Target: a DUF7660 domain-containing protein from Nonomuraea glycinis.

Target sequence: MDLVTDTERIVTREDLANFVAALAAAADSPEVDEWENNNLPRFLDGLSGWLYGMRGYFVNQGLNEPEQPSWKLVGEMLAAATLYE

Starting binder, a nanobody (both chains are numbered sequentially): QVQLVESGGGPVEAGGSLRLSCAASGRGSRFFYMAWFRQAPGKEREFLSVLFRLSGRTSIADSVKGRFTMSRDPAKITVYLQMNGLKPEDTAVYYCAAIKDPFSADVPDPDEYDDWGQGTQVTVSS

Structure prediction before any mutation:
Amino acid sequence: MDLVTDTERIVTREDLANFVAALAAAADSPEVDEWENNNLPRFLDGLSGWLYGMRGYFVNQGLNEPEQPSWKLVGEMLAAATLYE
Amino acid sequence: QVQLVESGGGPVEAGGSLRLSCAASGRGSRFFYMAWFRQAPGKEREFLSVLFRLSGRTSIADSVKGRFTMSRDPAKITVYLQMNGLKPEDTAVYYCAAIKDPFSADVPDPDEYDDWGQGTQVTVSS
């Protein structure tokens, strides 16, 4: 399963909670070795870097950055935090 | 490093259809964009389409709009290029490529892409 694509299904807060639970399970398994950011400091650094630059993510799709994050966008930023360096 | 493997190319008659696949393999995929390019003999690589991995959105070049469609398998890191109404001028080596930097502004520029597949040949006979 590709956790990054699982964010497509997030609509509600409960969907986000289920997604975050899946991330936690992956973090507690051998799967975590596939993450670029596989410890708390690196994960938070990745999340911070994503938040600083994420307007580019919207612009590259021809979209405006939303004023407030949806539950889906929160899931997307958490998924990105596992990978973004 | 991501390894990208294209498949599904081959000979096809004009007006026909092909579906290309690109699978990411190797250690964890760290790309945010995956794109299709093609290169005809004696020409530069031409941008065809891109998928934005987090959103699942796609964009397609005007030159193939209406004939080519990009999609992905939601269960795996695999993208597809559905090619319909093929013409002899579509004859080329088709490449899958990926960008790790989600904030790159120049998605059609092949120099922005970090990883490339080996390519798959599509030959359209008249």

All structures and outcomes here are computed predictions of the binding interface, not measurements.

## Variant 1: CDR2 position 53

Q: Is R53->I in the binder predicted to compromise binding relative to the starting design?

A: Yes, it is. R53 forms a salt bridge with target D2 and rests against target V4. Isoleucine is shorter and uncharged, and only grazes V4. Binder Y33 also stops packing against target N60. Losing the charge pair is a likely cause, and R53 stays.

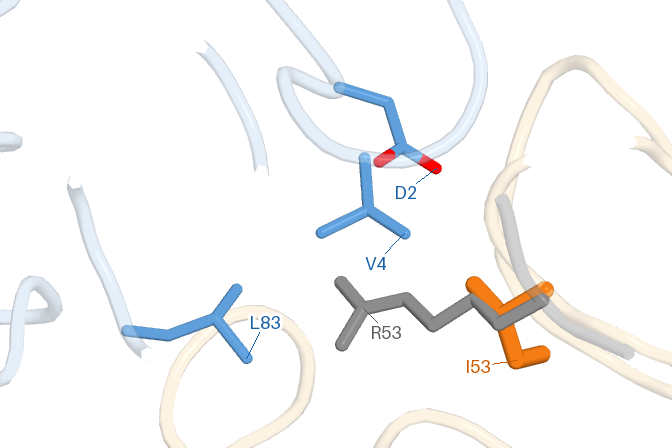
R53->I near target D2, V4 and L83, with the old side chain gray, the new one orange and target residues blue. Only one of the repeated predictions is pictured each time, with dashes for its possible hydrogen bonds; only those that persist from model to model count as bonds in the text.

## Variant 2: CDR3 position 103

Q: How does F103->T change predicted affinity for the target?

A: It probably lowers it. The binder's F103 ring lies against the target's helical W50, G53, M54, G56 and Y57, and against Y84. Glycines leave room for a ring to sit close to a helix. With threonine, no reliable binding pose emerges, perhaps because a small polar group cannot cover this surface. F103 stays.

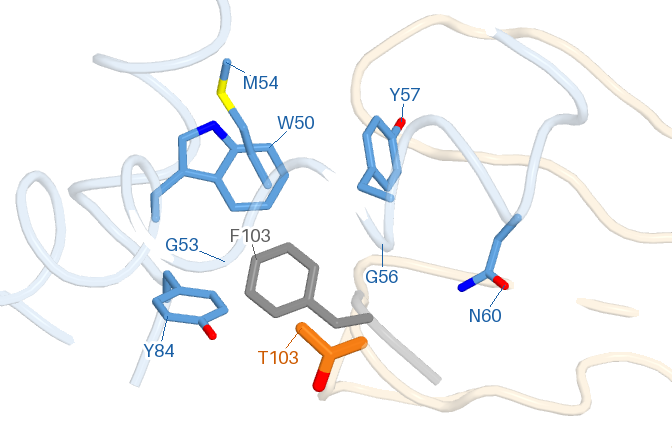
F103->T with target W50, G53, M54, G56, Y57 and Y84.

## Variant 3: Another residue at 103

Q: Suppose F103->Y were present. Would the model make this a poorer binder?

A: Yes, a far poorer one. Tyrosine keeps the ring that covers target W50 through Y57 and adds only a hydroxyl, yet the complex cannot be modelled with confidence. The site may have neither room nor a partner for a polar tip. Phenylalanine is retained.

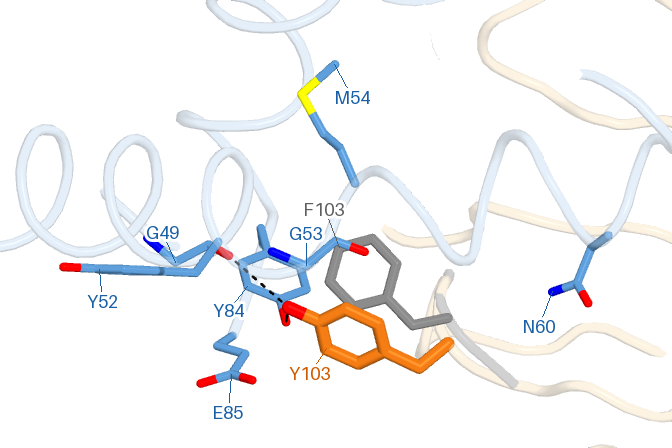
F103->Y with target G49, Y52, G53, M54 and Y84.

## Variant 4: Positions 53, 55 and 103

Q: Are R53->E, S55->E and F103->K together expected to compromise binding?

A: Yes, severely, and the pose becomes uncertain. Glutamate at binder 53 puts a negative charge where arginine pairs with target D2. Another replaces S55, which hydrogen-bonds to target Y57 and Q61, while lysine brings charge to the largely nonpolar site of F103. Any of these could contribute, and none is kept.

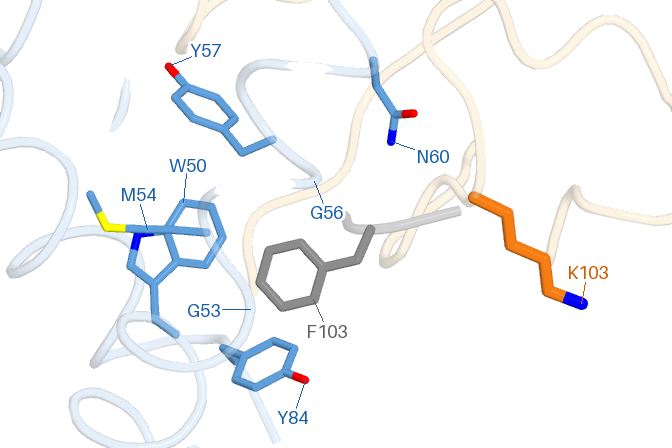
F103->K, with the variant laid onto the earlier design's pose, beside target W50, M54, Y57 and Y84.

## Variant 5: Positions 30, 54 and 106

Q: What do R30->G, L54->I and D106->G do to computed affinity?

A: They probably raise it. In CDR1, G30 gives up the arginine's salt bridge with target E36. In CDR2, L54 packs against target V4, W50, Y57 and A80, whereas I54 contacts Y57, E76, A79 and A80 and makes a backbone hydrogen bond to Y57. CDR3 position 106 has no lasting target contact in either form.

This variant alone cannot apportion the credit. All three substitutions carry forward in the best design so far.

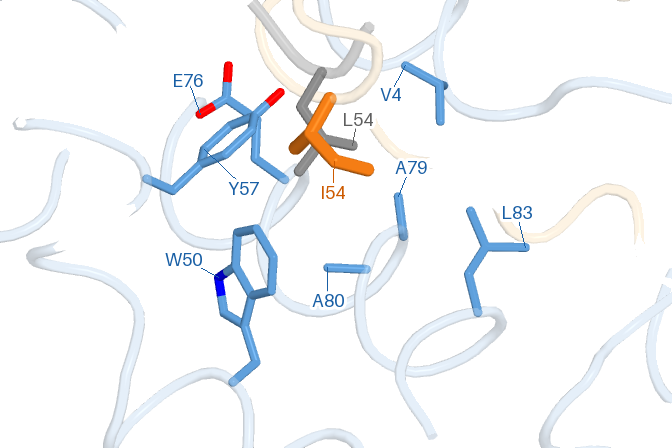
L54->I with target V4, W50, Y57, E76, A79 and A80.

## Variant 6: CDR2 position 54

Q: With I54->W, would the nanobody be a poorer binder in the prediction?

A: Yes, much poorer. Binder I54 fits among target Y57, E76, A79 and A80, while tryptophan yields no trustworthy pose. Its large, rigid rings are plausibly too bulky for a space that accepts leucine or isoleucine. I54 stays.

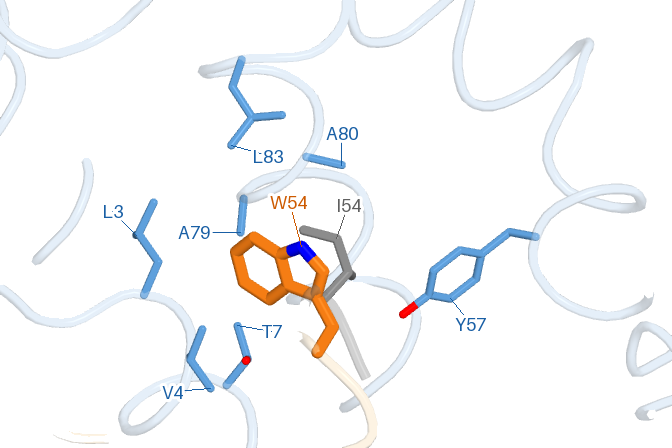
I54->W with target V4, Y57, A79, A80 and L83.

## Variant 7: Positions 32, 52 and 104

Q: Do F32->A, F52->L and S104->G compromise modelled binding relative to the best design so far?

A: Yes, greatly. Binder F32 covers target W50, A80, L83 and Y84, F52 lies against target Y57, N60 and Q61, and S104 makes a backbone hydrogen bond to N60. The variant has no dependable pose. Removing two rings and loosening CDR3 could each matter, but their effects cannot be separated. All three are discarded.

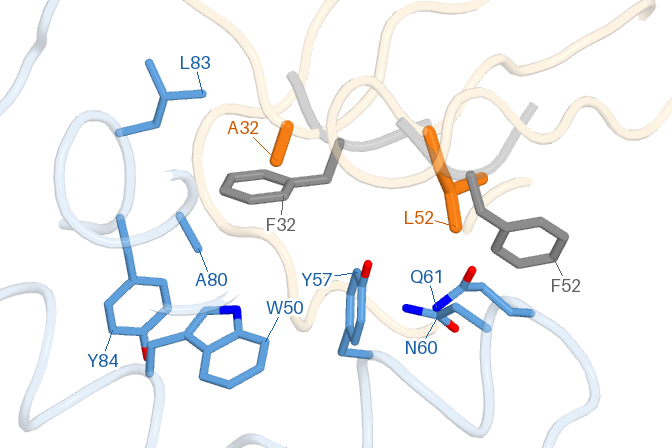
F32->A and F52->L with target W50, Y57, N60, Q61, L83 and Y84.

## Variant 8: CDR3 position 107

Q: How does V107->L affect predicted affinity?

A: It probably leaves it unchanged. Valine and leucine both lean on target N60, and the extra carbon finds no new partner. The binder keeps V107.

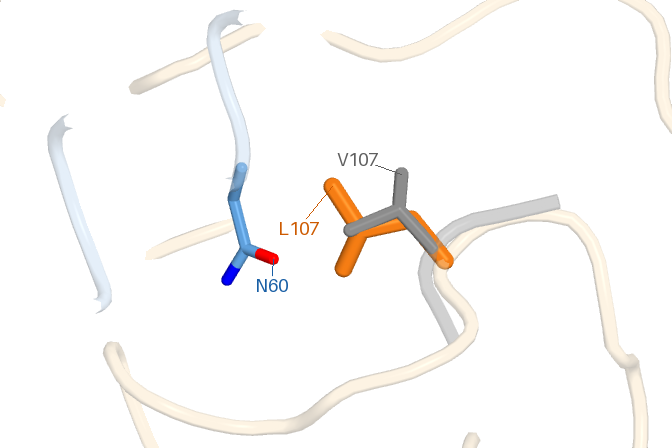
V107->L beside target N60.

## Variant 9: Another residue at 53

Q: Suppose R53->Y were present. Would we expect a poorer binder?

A: Yes, a poorer one. Tyrosine packs against target V4 and L83 but loses the salt bridge to D2 and a backbone hydrogen bond to Y57. In the binder's framework, R72 switches from target E8 to D2, and P74 loses a backbone hydrogen bond to target T5. As with isoleucine, an uncharged side chain seems a poor substitute beside D2. R53 remains.

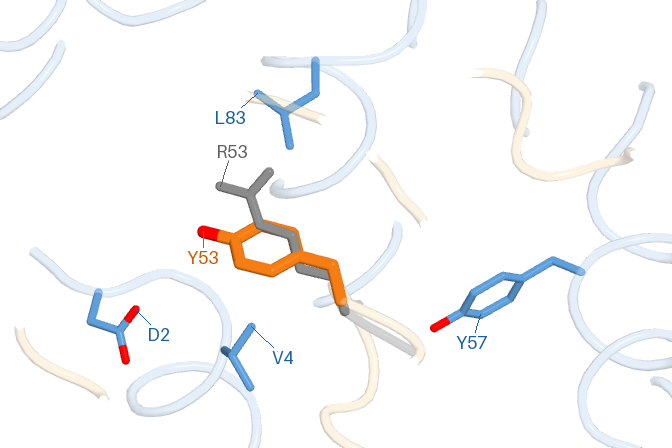
R53->Y with target D2, V4, Y57 and L83.

## Variant 10: CDR1 position 33

Q: Does Y33->R compromise predicted binding?

A: Yes, it does. Binder Y33 packs against target Y57 and N60 and hydrogen-bonds to N60, which arginine hardly reaches. Binder I54 loses its backbone bond to Y57, although F103 gains one to N60. A ring with a polar tip appears to suit this spot better than a flexible charged chain. Y33 stays.

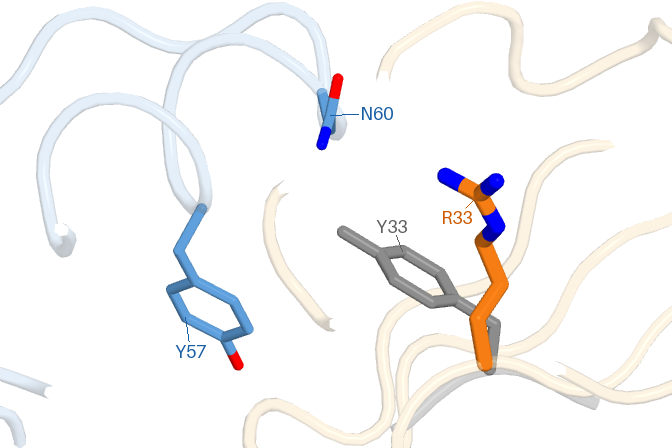
Y33->R with target Y57 and N60.

## Variant 11: Another residue at 54

Q: How does I54->L, restoring the original residue, change modelled affinity?

A: It probably lowers it. Leucine contacts target V4 and W50 in place of E76 and A79, keeps Y57 and A80, and adds a backbone hydrogen bond to T7. The contacts do not clearly explain the decline, though isoleucine's branching near the backbone may fit better. This isolated comparison suggests that L54->I contributes to the gain in variant 5, and I54 is kept.

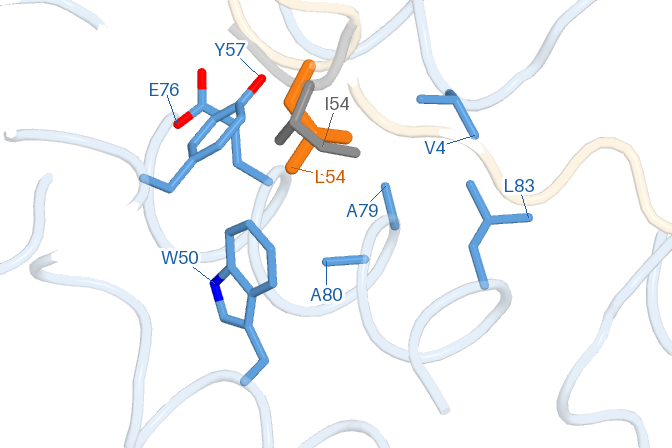
I54->L with target V4, W50, Y57, E76, A79 and A80.

## Variant 12: CDR2 position 55

Q: Suppose S55->G were present. Would the predicted binding be poorer?

A: No, far better. Serine hydrogen-bonds to target Q61, whereas glycine merely brushes target T7, E8 and E76. Neighboring binder I54 now reaches target V4 and W50, though binder Y33 loses its packing and P102 its backbone bond to target N60. The change may let CDR2 seat I54 more fully on nonpolar surface. G55 joins the best design so far.

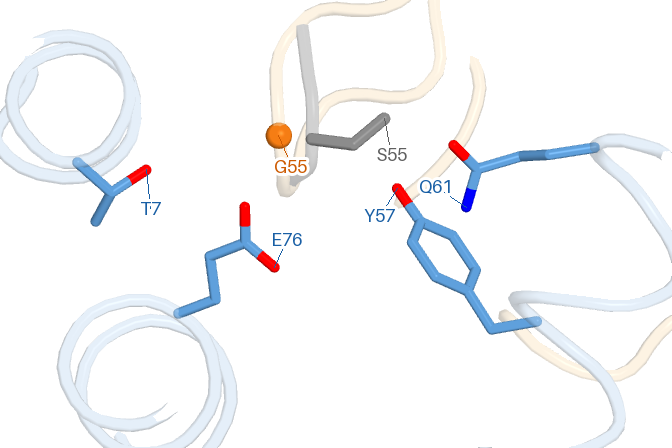
S55->G with target T7, Y57, Q61 and E76.

## Variant 13: CDR2 position 52

Q: Is F52->S expected to compromise binding relative to the best design so far?

A: Yes. The binder's phenylalanine spans target Y57, N60 and Q61, while serine contacts only Q61, adding a hydrogen bond there. Binder I54 also loses target W50. New contacts from binder F32 to Y57 and P102 to N60 apparently fail to replace the ring's broad coverage. F52 stays.

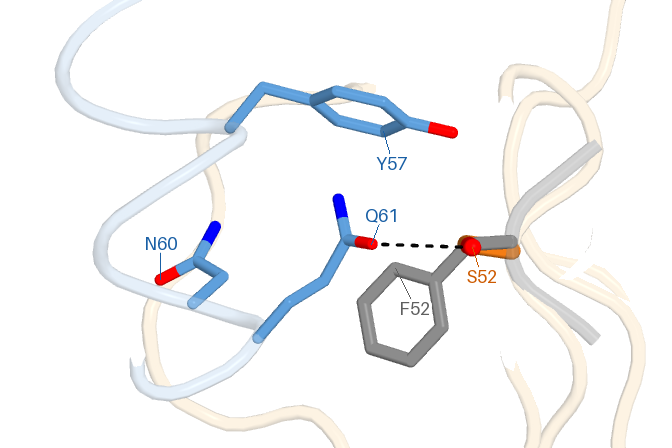
F52->S with target Y57, N60 and Q61.

## Variant 14: Positions 31, 56 and 103

Q: How do F31->M, G56->S and F103->Y together change predicted affinity?

A: They probably lower it sharply, and no convincing pose is found. Binder F31 and G56 only skim target L83 and E8, respectively, while F103 is extensively packed. F103->Y alone is very damaging in variant 3, so it is the likeliest cause. The other two cannot be judged, and none is retained.

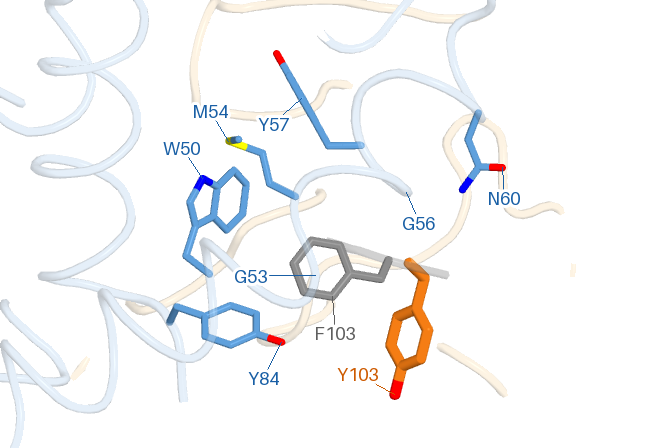
F103->Y with target W50, G53, M54, Y57 and Y84.

## Variant 15: Another residue at 107

Q: With V107->I, would the model show a poorer binder?

A: No, one about as good as before. Isoleucine touches target N60 as valine does, and binder P102 regains its backbone bond to N60 without a clear benefit. This position seems indifferent among the branched nonpolar residues. V107 stays.

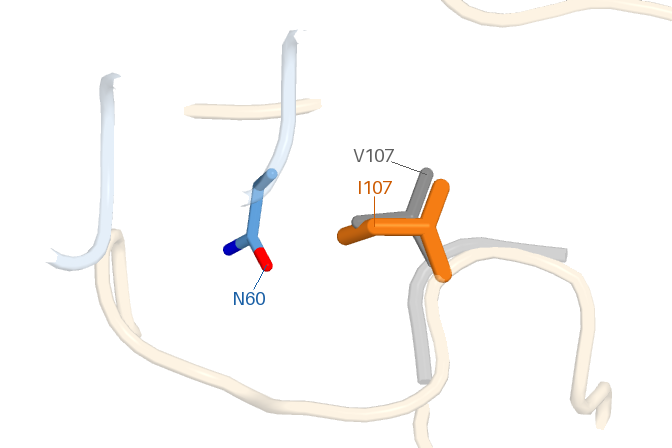
V107->I beside target N60.

## Variant 16: Another residue at 55

Q: Does G55->Q compromise computed binding?

A: Yes, it does. Where glycine makes little contact, glutamine packs against target F58 and E76 and hydrogen-bonds to Q61 and E76. However, binder I54 loses target V4 and A79, and binder I77 loses target D2. As with serine, a polar link to Q61 may hold CDR2 where I54 packs less well. G55 remains.

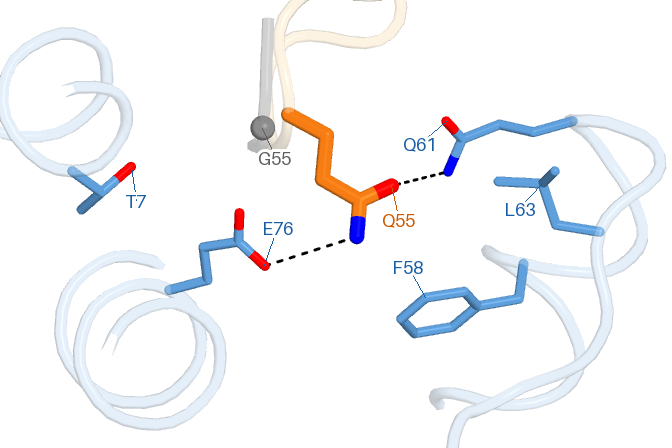
G55->Q with target F58, Q61 and E76.

## Variant 17: Position 55 again

Q: What does G55->M do to predicted affinity?

A: It probably leaves it unchanged. Methionine adds packing against target Y57, F58 and E76, and binder I54 keeps its contacts. Elsewhere, gains such as binder R53 reaching target L83 come with losses such as binder V107 leaving target N60. Since methionine matches glycine, polarity rather than size may be the drawback of serine and glutamine. G55 is kept.

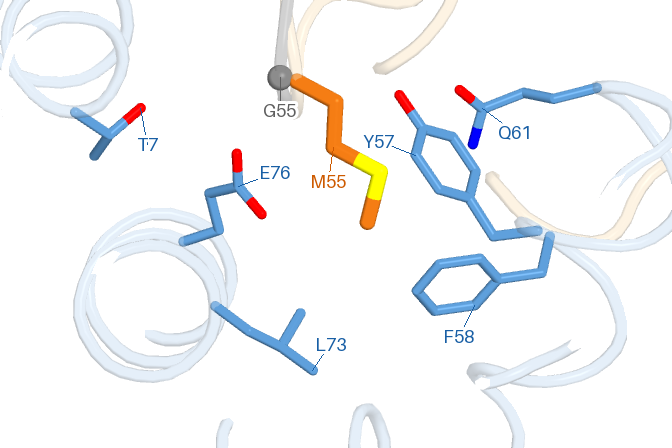
G55->M with target Y57, F58, Q61 and E76.

## Variant 18: CDR3 position 99

Q: Suppose I99->R were present. Would this be a poorer binder, as modelled?

A: No, a better one. Neither residue touches the target consistently. Binder P102 recovers its backbone bond to target N60, while binder I77 loses target D2 and F103 loses target G56. These shifts do not explain the gain, since variant 15 recovers the same bond without improving. An effect on loop shape, or attraction to the acidic target, is possible. R99 enters the best design so far.

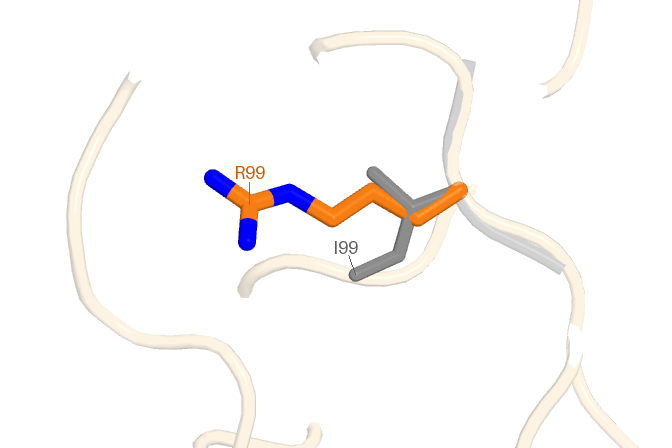
I99->R, with no target residue close enough to be drawn.

## Variant 19: CDR3 position 102

Q: Is P102->W predicted to compromise binding?

A: Yes, it is. Proline packs against target W50, Y57 and Y84 and makes a backbone bond to N60. Tryptophan loses that bond but extends to target G49 and G53, and binder K100 gains a salt bridge with target E85. Meanwhile, binder F103 loses target W50, M54 and Y57, suggesting that the bulky newcomer displaces its neighbor. P102 stays.

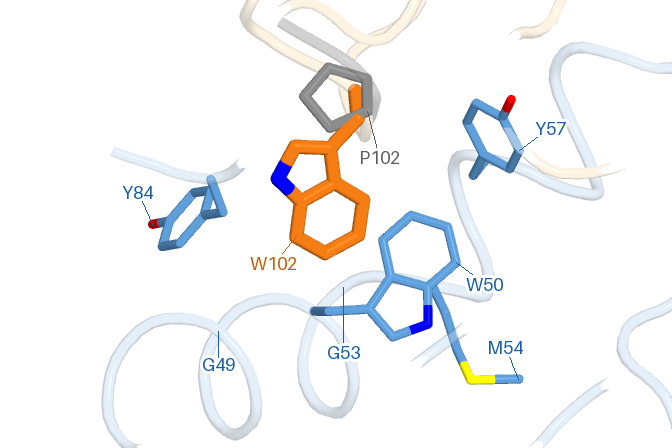
P102->W with target G49, W50, G53, M54, Y57 and Y84.

## The resulting design

The best design overall is variant 18, carrying R30->G, L54->I, S55->G, I99->R and D106->G. It is predicted to bind far better than the start, with a confidently modelled interface.

Final sequence: QVQLVESGGGPVEAGGSLRLSCAASGRGSGFFYMAWFRQAPGKEREFLSVLFRIGGRTSIADSVKGRFTMSRDPAKITVYLQMNGLKPEDTAVYYCAARKDPFSAGVPDPDEYDDWGQGTQVTVSS

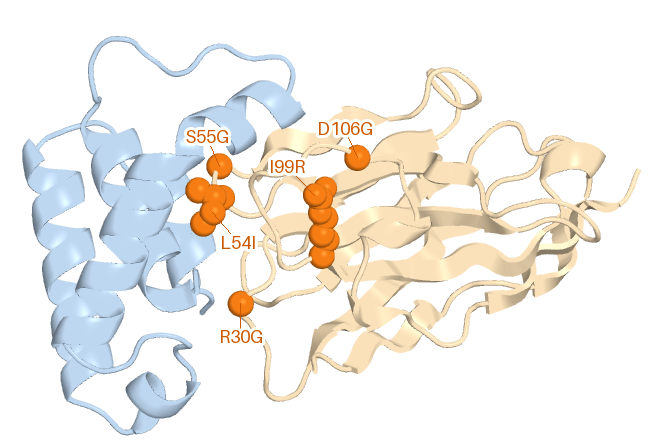
The whole final complex, with the target pale blue, the binder pale orange and side chains that differ from the start as orange spheres.

## What this target wants from a binder

The predictions favor close nonpolar packing around target W50, Y57, A80 and Y84. Binder 103 does best as phenylalanine, with compact proline beside it at 102, and binder 54 as isoleucine. F32 also covers this surface, though it is never changed alone. Aromatic Y33 and F52 suit the area around target Y57 and N60, and a positive charge at binder 53 suits target D2.

Binder 55 is favored as glycine or methionine, and 107 accepts valine, leucine or isoleucine. Arginine at 99 helps the prediction for unclear reasons, while the glycines at 30 and 106 have no separate evidence.

The predictions argue against polar side chains at 55 or 103, even tyrosine at the latter, against tryptophan at 54 or 102, and against removing the charge at 53. They also disfavor added contacts that come at the cost of I54 or F103 packing.